Scientist: An aspartate in a target loop faces both an arginine and a glycine of this antibody Fv. The target is DNA-directed RNA polymerase subunit omega from Bacillota: MLYPSTNELMTKVDSRYTLVVAVAKRARQLIDGNEPKVKAPSLKPVSIATHEIVEDVVTYTPAVEEKDRKVNE

The starting antibody is: VH: QVQLKESGPGLVAPSQSLSITCTVSGFSLTIRGINWVRQPPGKGLEWLGMILRSGIIEYNSALKSRLSISKDNSKSQVFLKMNSLHTDDTARYYCARLVGPALHYWGQGTTLTVSS VL: DIQMTQSPASLSASVGETVTITCRASGNINGWLAWYQQKQGKSPQLLVYYADDLEDGVPSRFSGSGSGTQYSLKINSLQPEDFGSYYCQHLGNLQWTFGGGTKLEIK

In silico complex, binder last:
């Protein structure tokens, strides 16, 4: 796949980064004792978090809003 | 435009079964889950259960033995079935679309009266 | 199962007053809480999600707060259109339980 322009690449990276951060943040919550919000066959926190986001039981925030939340952490 | 419409029998005798249909438009059931909620007259909201986009189902644990939720993605319909009705099951029944951690869009609801 | 205790059950207040409605969970729900408003004869409408995030189009006089097991909805400068019932709902596990509701009456 040809790499897009610098602007398109940054947009693509931001979206993927936002998803990775959302999964990691939720997986940490699960490690810290939060209950799962979906039945999942896996006990692995990253897998549970991914299922939760896919099923839309956990918010997946836009890149701009997610960056603001990172500043607050 | 997102819409949800509940339809049901209106009046049912005790010990019979309820079947309510939620017909959705403006979105696909393959991308959003649906929740069922009821409200007895003059009382609060009670969560009944949900069917998620992939078909995963969760029921209110207190009512699970009497409830069945299913869907037909191609018809844009979600079904709620409840067996062994009591007069206490008299309520307005809502379907609502799940978006993230909340129920953003609700139908008007349909009233079920359980009476002889 | 996590039980939600909502208080008060009913509340009377004058236009311009500030009111607070509370929900207490029997176990930690980690901020997974929504607030809904229901006007007489209408379907519920989402006000707040994630305990303190305001839904688009909801007036800024509404605010949510809380963590752990205790959560609040605050309405500053109460308006006539705020009359109705209010419900919290936890979404912290597989059971998405509502609180018992608060009926808000405007004098």

Colleague: That aspartate is D56. Target residues carry no prefix, H: and L: mark the heavy and light chains, and numbering is sequential along each. All structures and binding effects here are computed, not measured.

Scientist: Should I prioritize H:G100D with L:N30T and L:L91V?

Colleague: No, predicted binding falls. Originally, the H:G100 backbone hydrogen-bonds to D56, L:N30 to N34, and the L:L91 backbone to K37. The variant cannot be placed reliably. An added acid might repel D56.

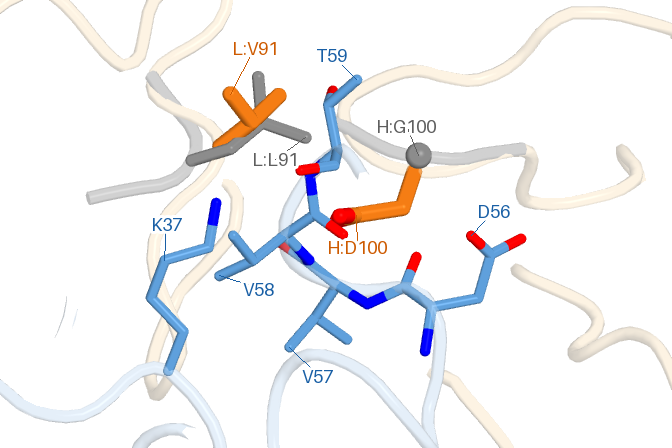
H:G100D and L:L91V are overlaid on the earlier pose near D56 and K37, with old side chains gray, new ones orange and target residues blue. These views use one predicted model apiece and draw its polar contacts as dashes; a bond that most other predictions lack is treated as absent in the text.

Scientist: If we make H:E58A, H:G100Q and L:N93T, do we lose affinity?

Colleague: Yes, predicted affinity falls, and the binding geometry becomes uncertain. Alanine cannot keep the H:E58 salt bridge to K39, glutamine may crowd D56, and threonine replaces an asparagine resting against E35.

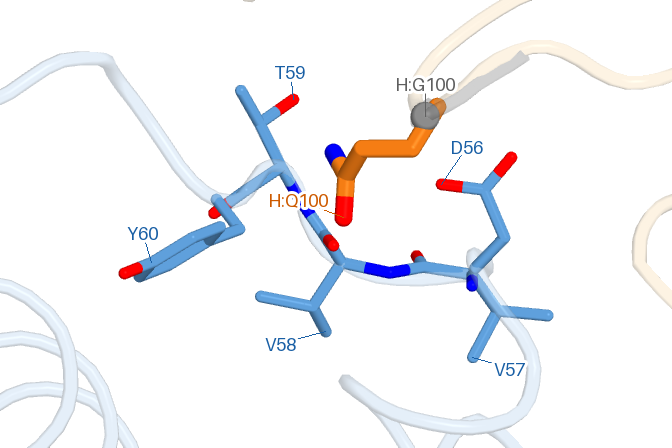
H:G100Q is overlaid on the earlier pose beside D56 through Y60.

Scientist: Is H:R32K with H:G100A harmful or helpful?

Colleague: Harmful, the predictions suggest, with no dependable arrangement emerging. Lysine keeps the charge but may not reproduce arginine's salt bridge to D56, and even a methyl group might crowd H:100.

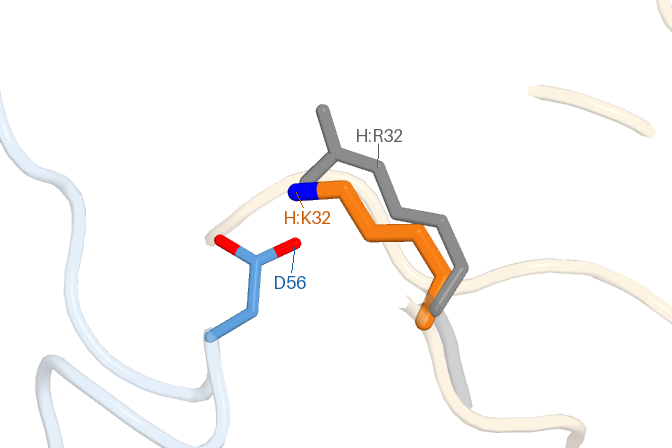
H:R32K is overlaid on the earlier pose beside D56.

Scientist: Do H:A102N and L:D53N deserve priority?

Colleague: Yes, predicted binding rises, making this the parent sequence for further mutations. Neither position steadily touches the target before or after, so the effect seems indirect. The antibody shifts: H:P101 meets V57 and V58, L:W32 hydrogen-bonds to N34, and H:E58 loses K39.

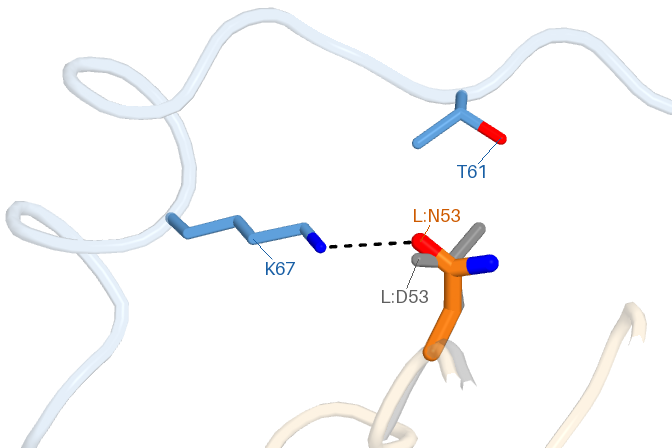
L:D53N appears near T61 and K67, with the old binder overlaid on the new pose.

Scientist: Do H:G100Q and L:G92V cost affinity?

Colleague: Yes, predicted affinity falls sharply. These glycines bond to D56 and graze E35 and K37, respectively; their replacements' contacts are uncertain. Every design replacing H:G100 fares worse, suggesting little room there, though none changes it alone.

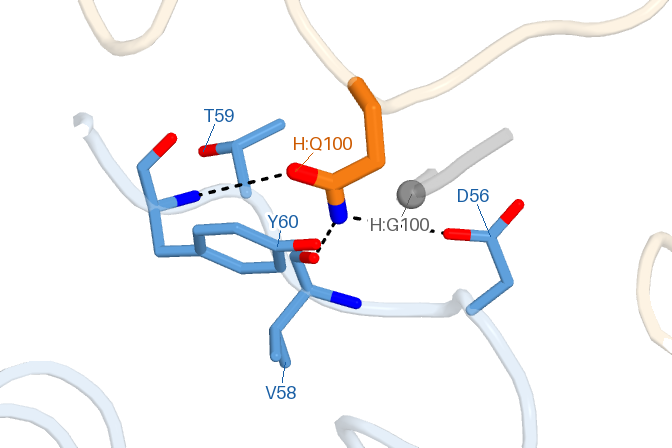
H:G100Q appears with D56, V58, T59 and Y60.

Scientist: Is combining H:P101G, L:N30Q and L:G92V harmful or helpful?

Colleague: Very helpful, by prediction, and it becomes the parent sequence. In a shifted pose, H:101 trades packing against V57, V58 and T59 for a hydrogen bond between its backbone and that of D56. Glycine offers flexibility and an amide hydrogen that proline lacks. The longer L:Q30 stays against N34 and reaches the G33 and E35 backbones. L:V92 only grazes K37; its presence here suggests H:G100Q explains the previous loss.

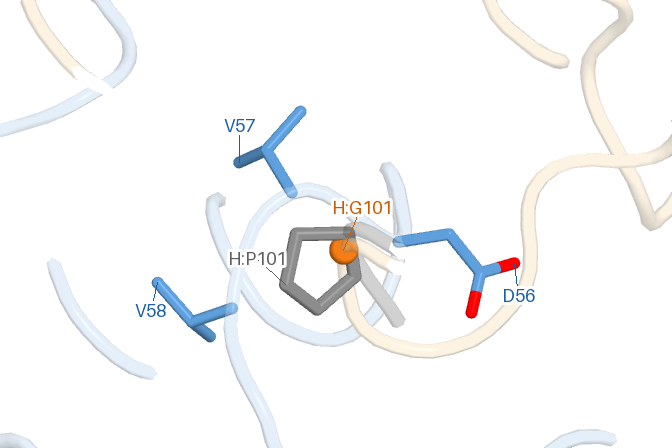
H:P101G appears beside D56, V57 and V58, with the old binder overlaid on the new pose.

Scientist: Should I prioritize H:L52M, H:G101R and L:E55G?

Colleague: No, predicted binding drops steeply, leaving no trustworthy complex. In the parent sequence, H:L52 lies against E55 and V57, while L:E55 has no steady partner. Arginine may be too bulky where H:G101 approaches D56.

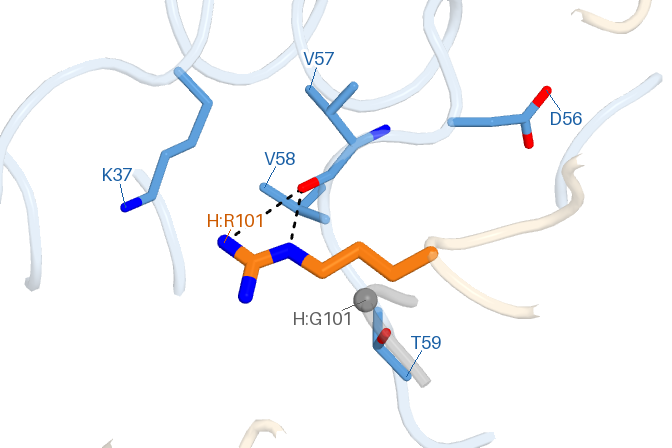
H:G101R appears with K37 and D56 through T59.

Scientist: If we make H:V99K, H:G101L and H:H104Y, do we lose affinity?

Colleague: Yes, a large loss is predicted, with the new contacts unresolved. H:H104 has no steady contact to lose, but lysine puts charge where H:V99 meets the nonpolar P62, and leucine could obstruct the backbone bond to D56.

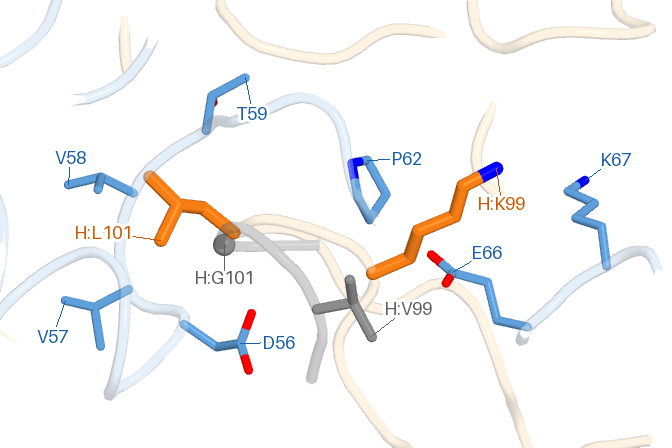
H:G101L and H:V99K are overlaid on the earlier pose near D56 and P62.

Scientist: Is H:I31V with L:L94M harmful or helpful?

Colleague: Very harmful in the predictions. H:I31 rests against T11 and bonds to K12 through its backbone; the shorter valine merely brushes D56 as the antibody shifts. Methionine extends the L:94 contact from K37 to V38 and K39, apparently without compensating.

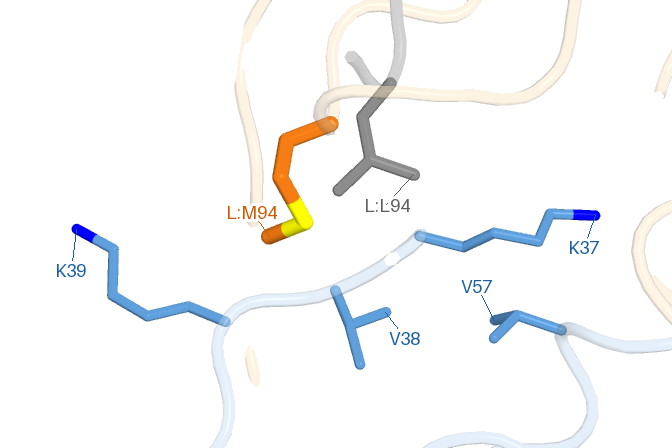
L:L94M appears with K37, V38, K39 and V57.

Scientist: Should L:E55D with L:V92K be a priority?

Colleague: Yes, predicted binding rises, and this becomes the parent sequence. Where valine only grazes K37, L:K92 bonds to it through its backbone and forms a salt bridge with E35, although L:Q30 loses its E35 bond. L:55 still lacks steady contact, so charge pairing is the likelier explanation.

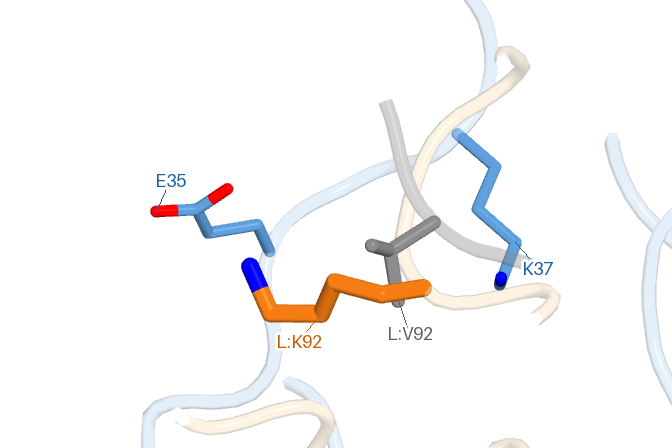
L:V92K appears beside E35 and K37.

Scientist: Do we lose affinity with H:I31E and L:Y50G?

Colleague: Yes, computed affinity falls. Glutamate keeps the backbone bond to K12 but gives up packing against T11, and glycine removes the L:Y50 hydrogen bond to Q29. The salt bridge from L:K92 to E35 also disappears.

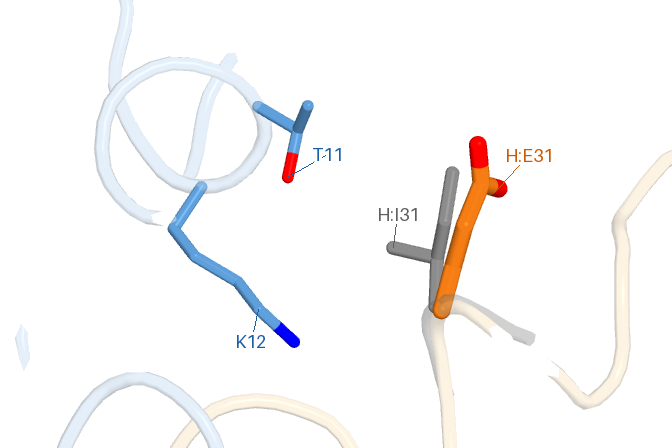
H:I31E appears beside T11 and K12.

Scientist: Are L:Q30N, L:K92L and L:W96T harmful or helpful together?

Colleague: Strongly harmful, as modelled. Asparagine keeps N34 but no longer reaches G33, leucine touches E35 without pairing charges, and threonine loses tryptophan's contact with V57. The antibody shifts, and H:I31 leaves T11 and K12.

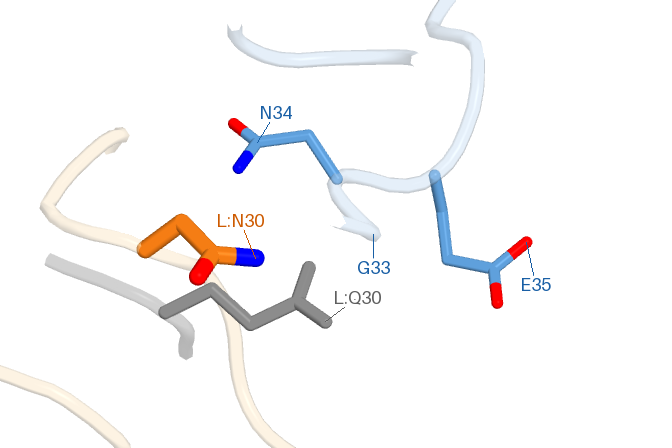
L:Q30N appears with G33, N34 and E35.

Scientist: Should I prioritize H:L52G with L:Y49L?

Colleague: No, expected binding falls greatly, and no reliable placement emerges. Glycine removes the side chain covering E55 and V57, while leucine replaces a framework ring lying against T59. Lost packing is a plausible cause.

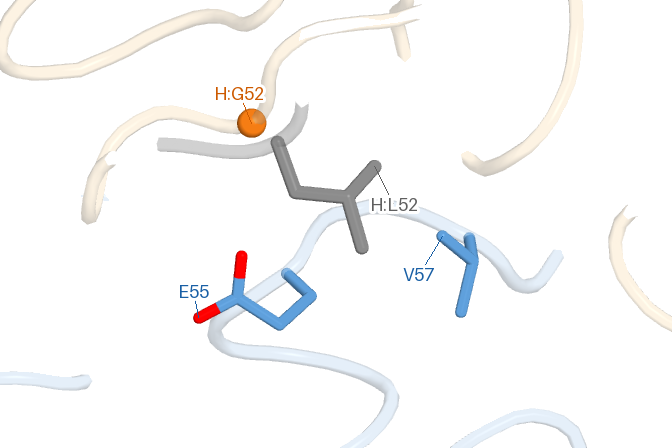
H:L52G appears beside E55 and V57.

Scientist: If we make H:Y105V and L:Q30D, do we lose affinity?

Colleague: No, predicted affinity is about the same, and the parent sequence stays. Valine loses the hydrogen bond to D68, aspartate keeps N34 but loses G33, and the L:K92 salt bridge goes. The contacts don't explain why this costs so little.

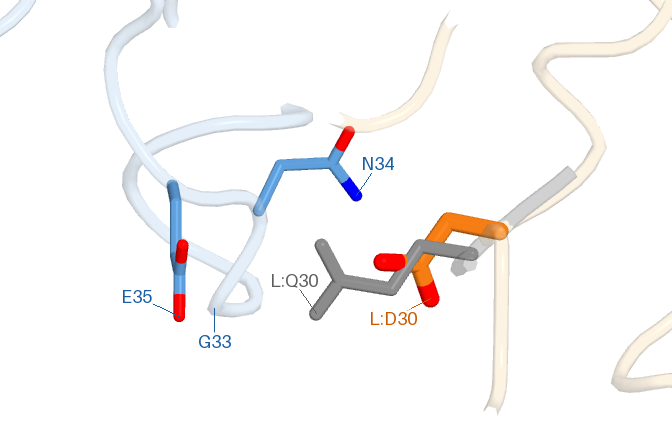
L:Q30D appears with G33, N34 and E35.

Scientist: Is combining H:G101P, L:K92G and L:W96I harmful or helpful?

Colleague: Very harmful, the modelling suggests. Proline lies against K37, V57 and V58 but loses the D56 backbone bond. Glycine gives up lysine's bonds to E35 and K37, and isoleucine loses V57. Again the pose shifts, and H:I31 leaves T11 and K12.

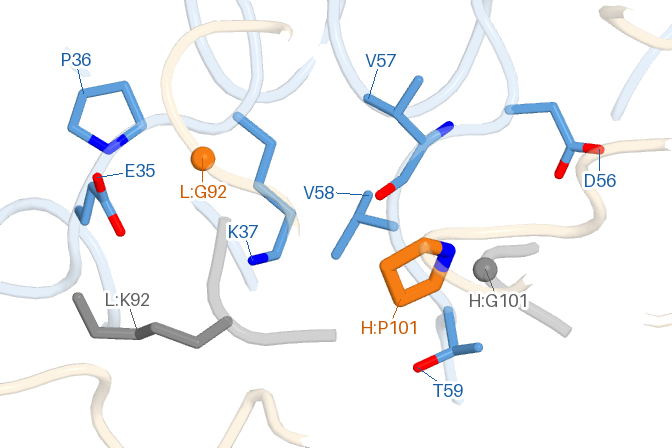
H:G101P and L:K92G appear with E35, K37 and D56 through T59.

Scientist: Do H:L98Y, H:G101A and L:W32F deserve priority?

Colleague: No, predicted binding is far weaker and the geometry uncertain. Both heavy-chain mutations add bulk at positions contacting D56. L:W32 lies against K37, V58 and T59 and hydrogen-bonds to N34; phenylalanine offers a smaller ring with no donor.

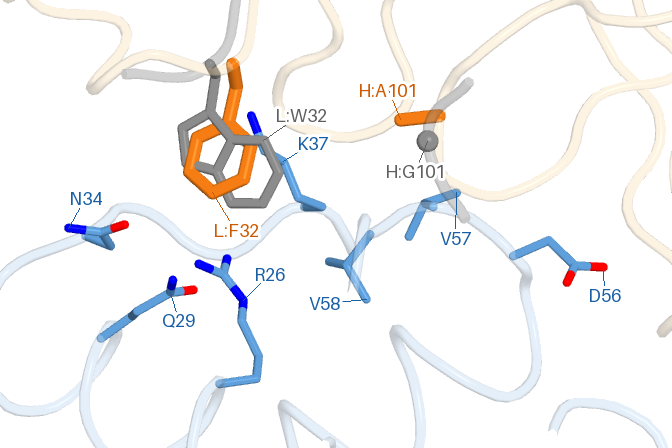
L:W32F and H:G101A appear with target residues including N34, K37, D56 and V58.

Scientist: Do H:L98R and L:N93H cost affinity?

Colleague: Yes, predicted affinity falls sharply. Arginine keeps leucine's contact with D56 and adds bonds to the E55 and D56 backbones, while L:93 still only skims the target. But H:R32 loses Y60, H:L52 loses V57, and H:R97 loses its salt bridge to E65. Those losses may outweigh the new bonds.

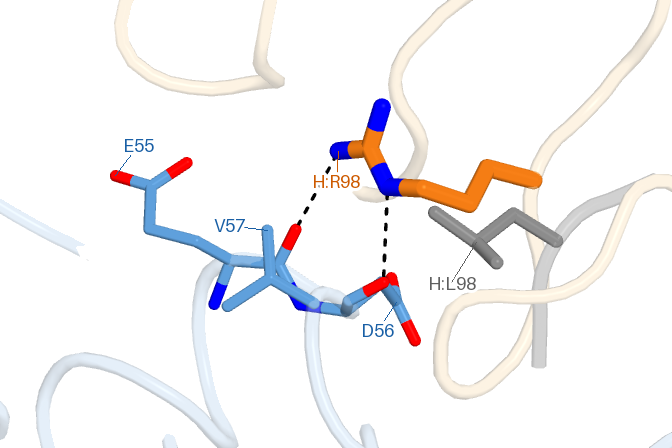
H:L98R appears beside E55, D56 and V57.

Scientist: Which design comes out best?

Colleague: The one carrying H:P101G, H:A102N, L:N30Q, L:D53N, L:E55D and L:G92K. It has a confidently modelled interface and is predicted to bind far better than the start: VH: QVQLKESGPGLVAPSQSLSITCTVSGFSLTIRGINWVRQPPGKGLEWLGMILRSGIIEYNSALKSRLSISKDNSKSQVFLKMNSLHTDDTARYYCARLVGGNLHYWGQGTTLTVSS VL: DIQMTQSPASLSASVGETVTITCRASGNIQGWLAWYQQKQGKSPQLLVYYADNLDDGVPSRFSGSGSGTQYSLKINSLQPEDFGSYYCQHLKNLQWTFGGGTKLEIK

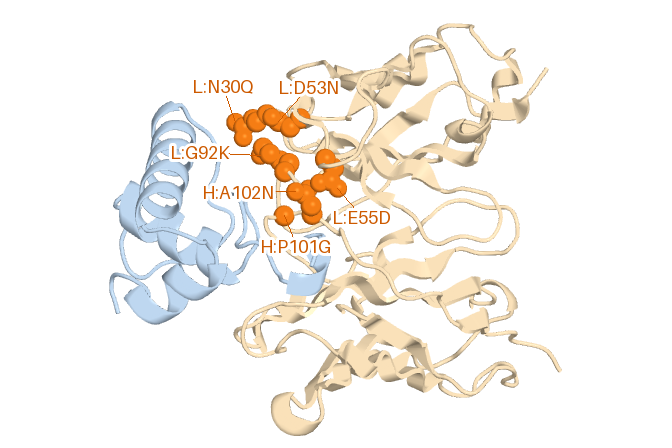
The final complex shows the target in pale blue, the binder in pale orange and side chains differing from the start as orange spheres.

Scientist: What does this target want from a binder?

Colleague: The predictions favor a close backbone approach to D56, with glycines at H:100 and H:101 and H:R32 supplying the opposite charge. Around that, they favor hydrophobic packing: H:I31 on T11, H:L52 and L:W96 on V57, H:V99 on P62, and L:W32 across K37, V58 and T59. Long polar side chains, L:Q30 and L:K92, suit the loop from G33 to K37, though the G33 bond and E35 salt bridge appear dispensable in one design.

They disfavor adding side chains to either glycine, enlarging H:L98, or trimming the hydrophobic contacts, even when new bonds appear elsewhere. Because every design combines mutations, these preferences for individual positions remain inferences.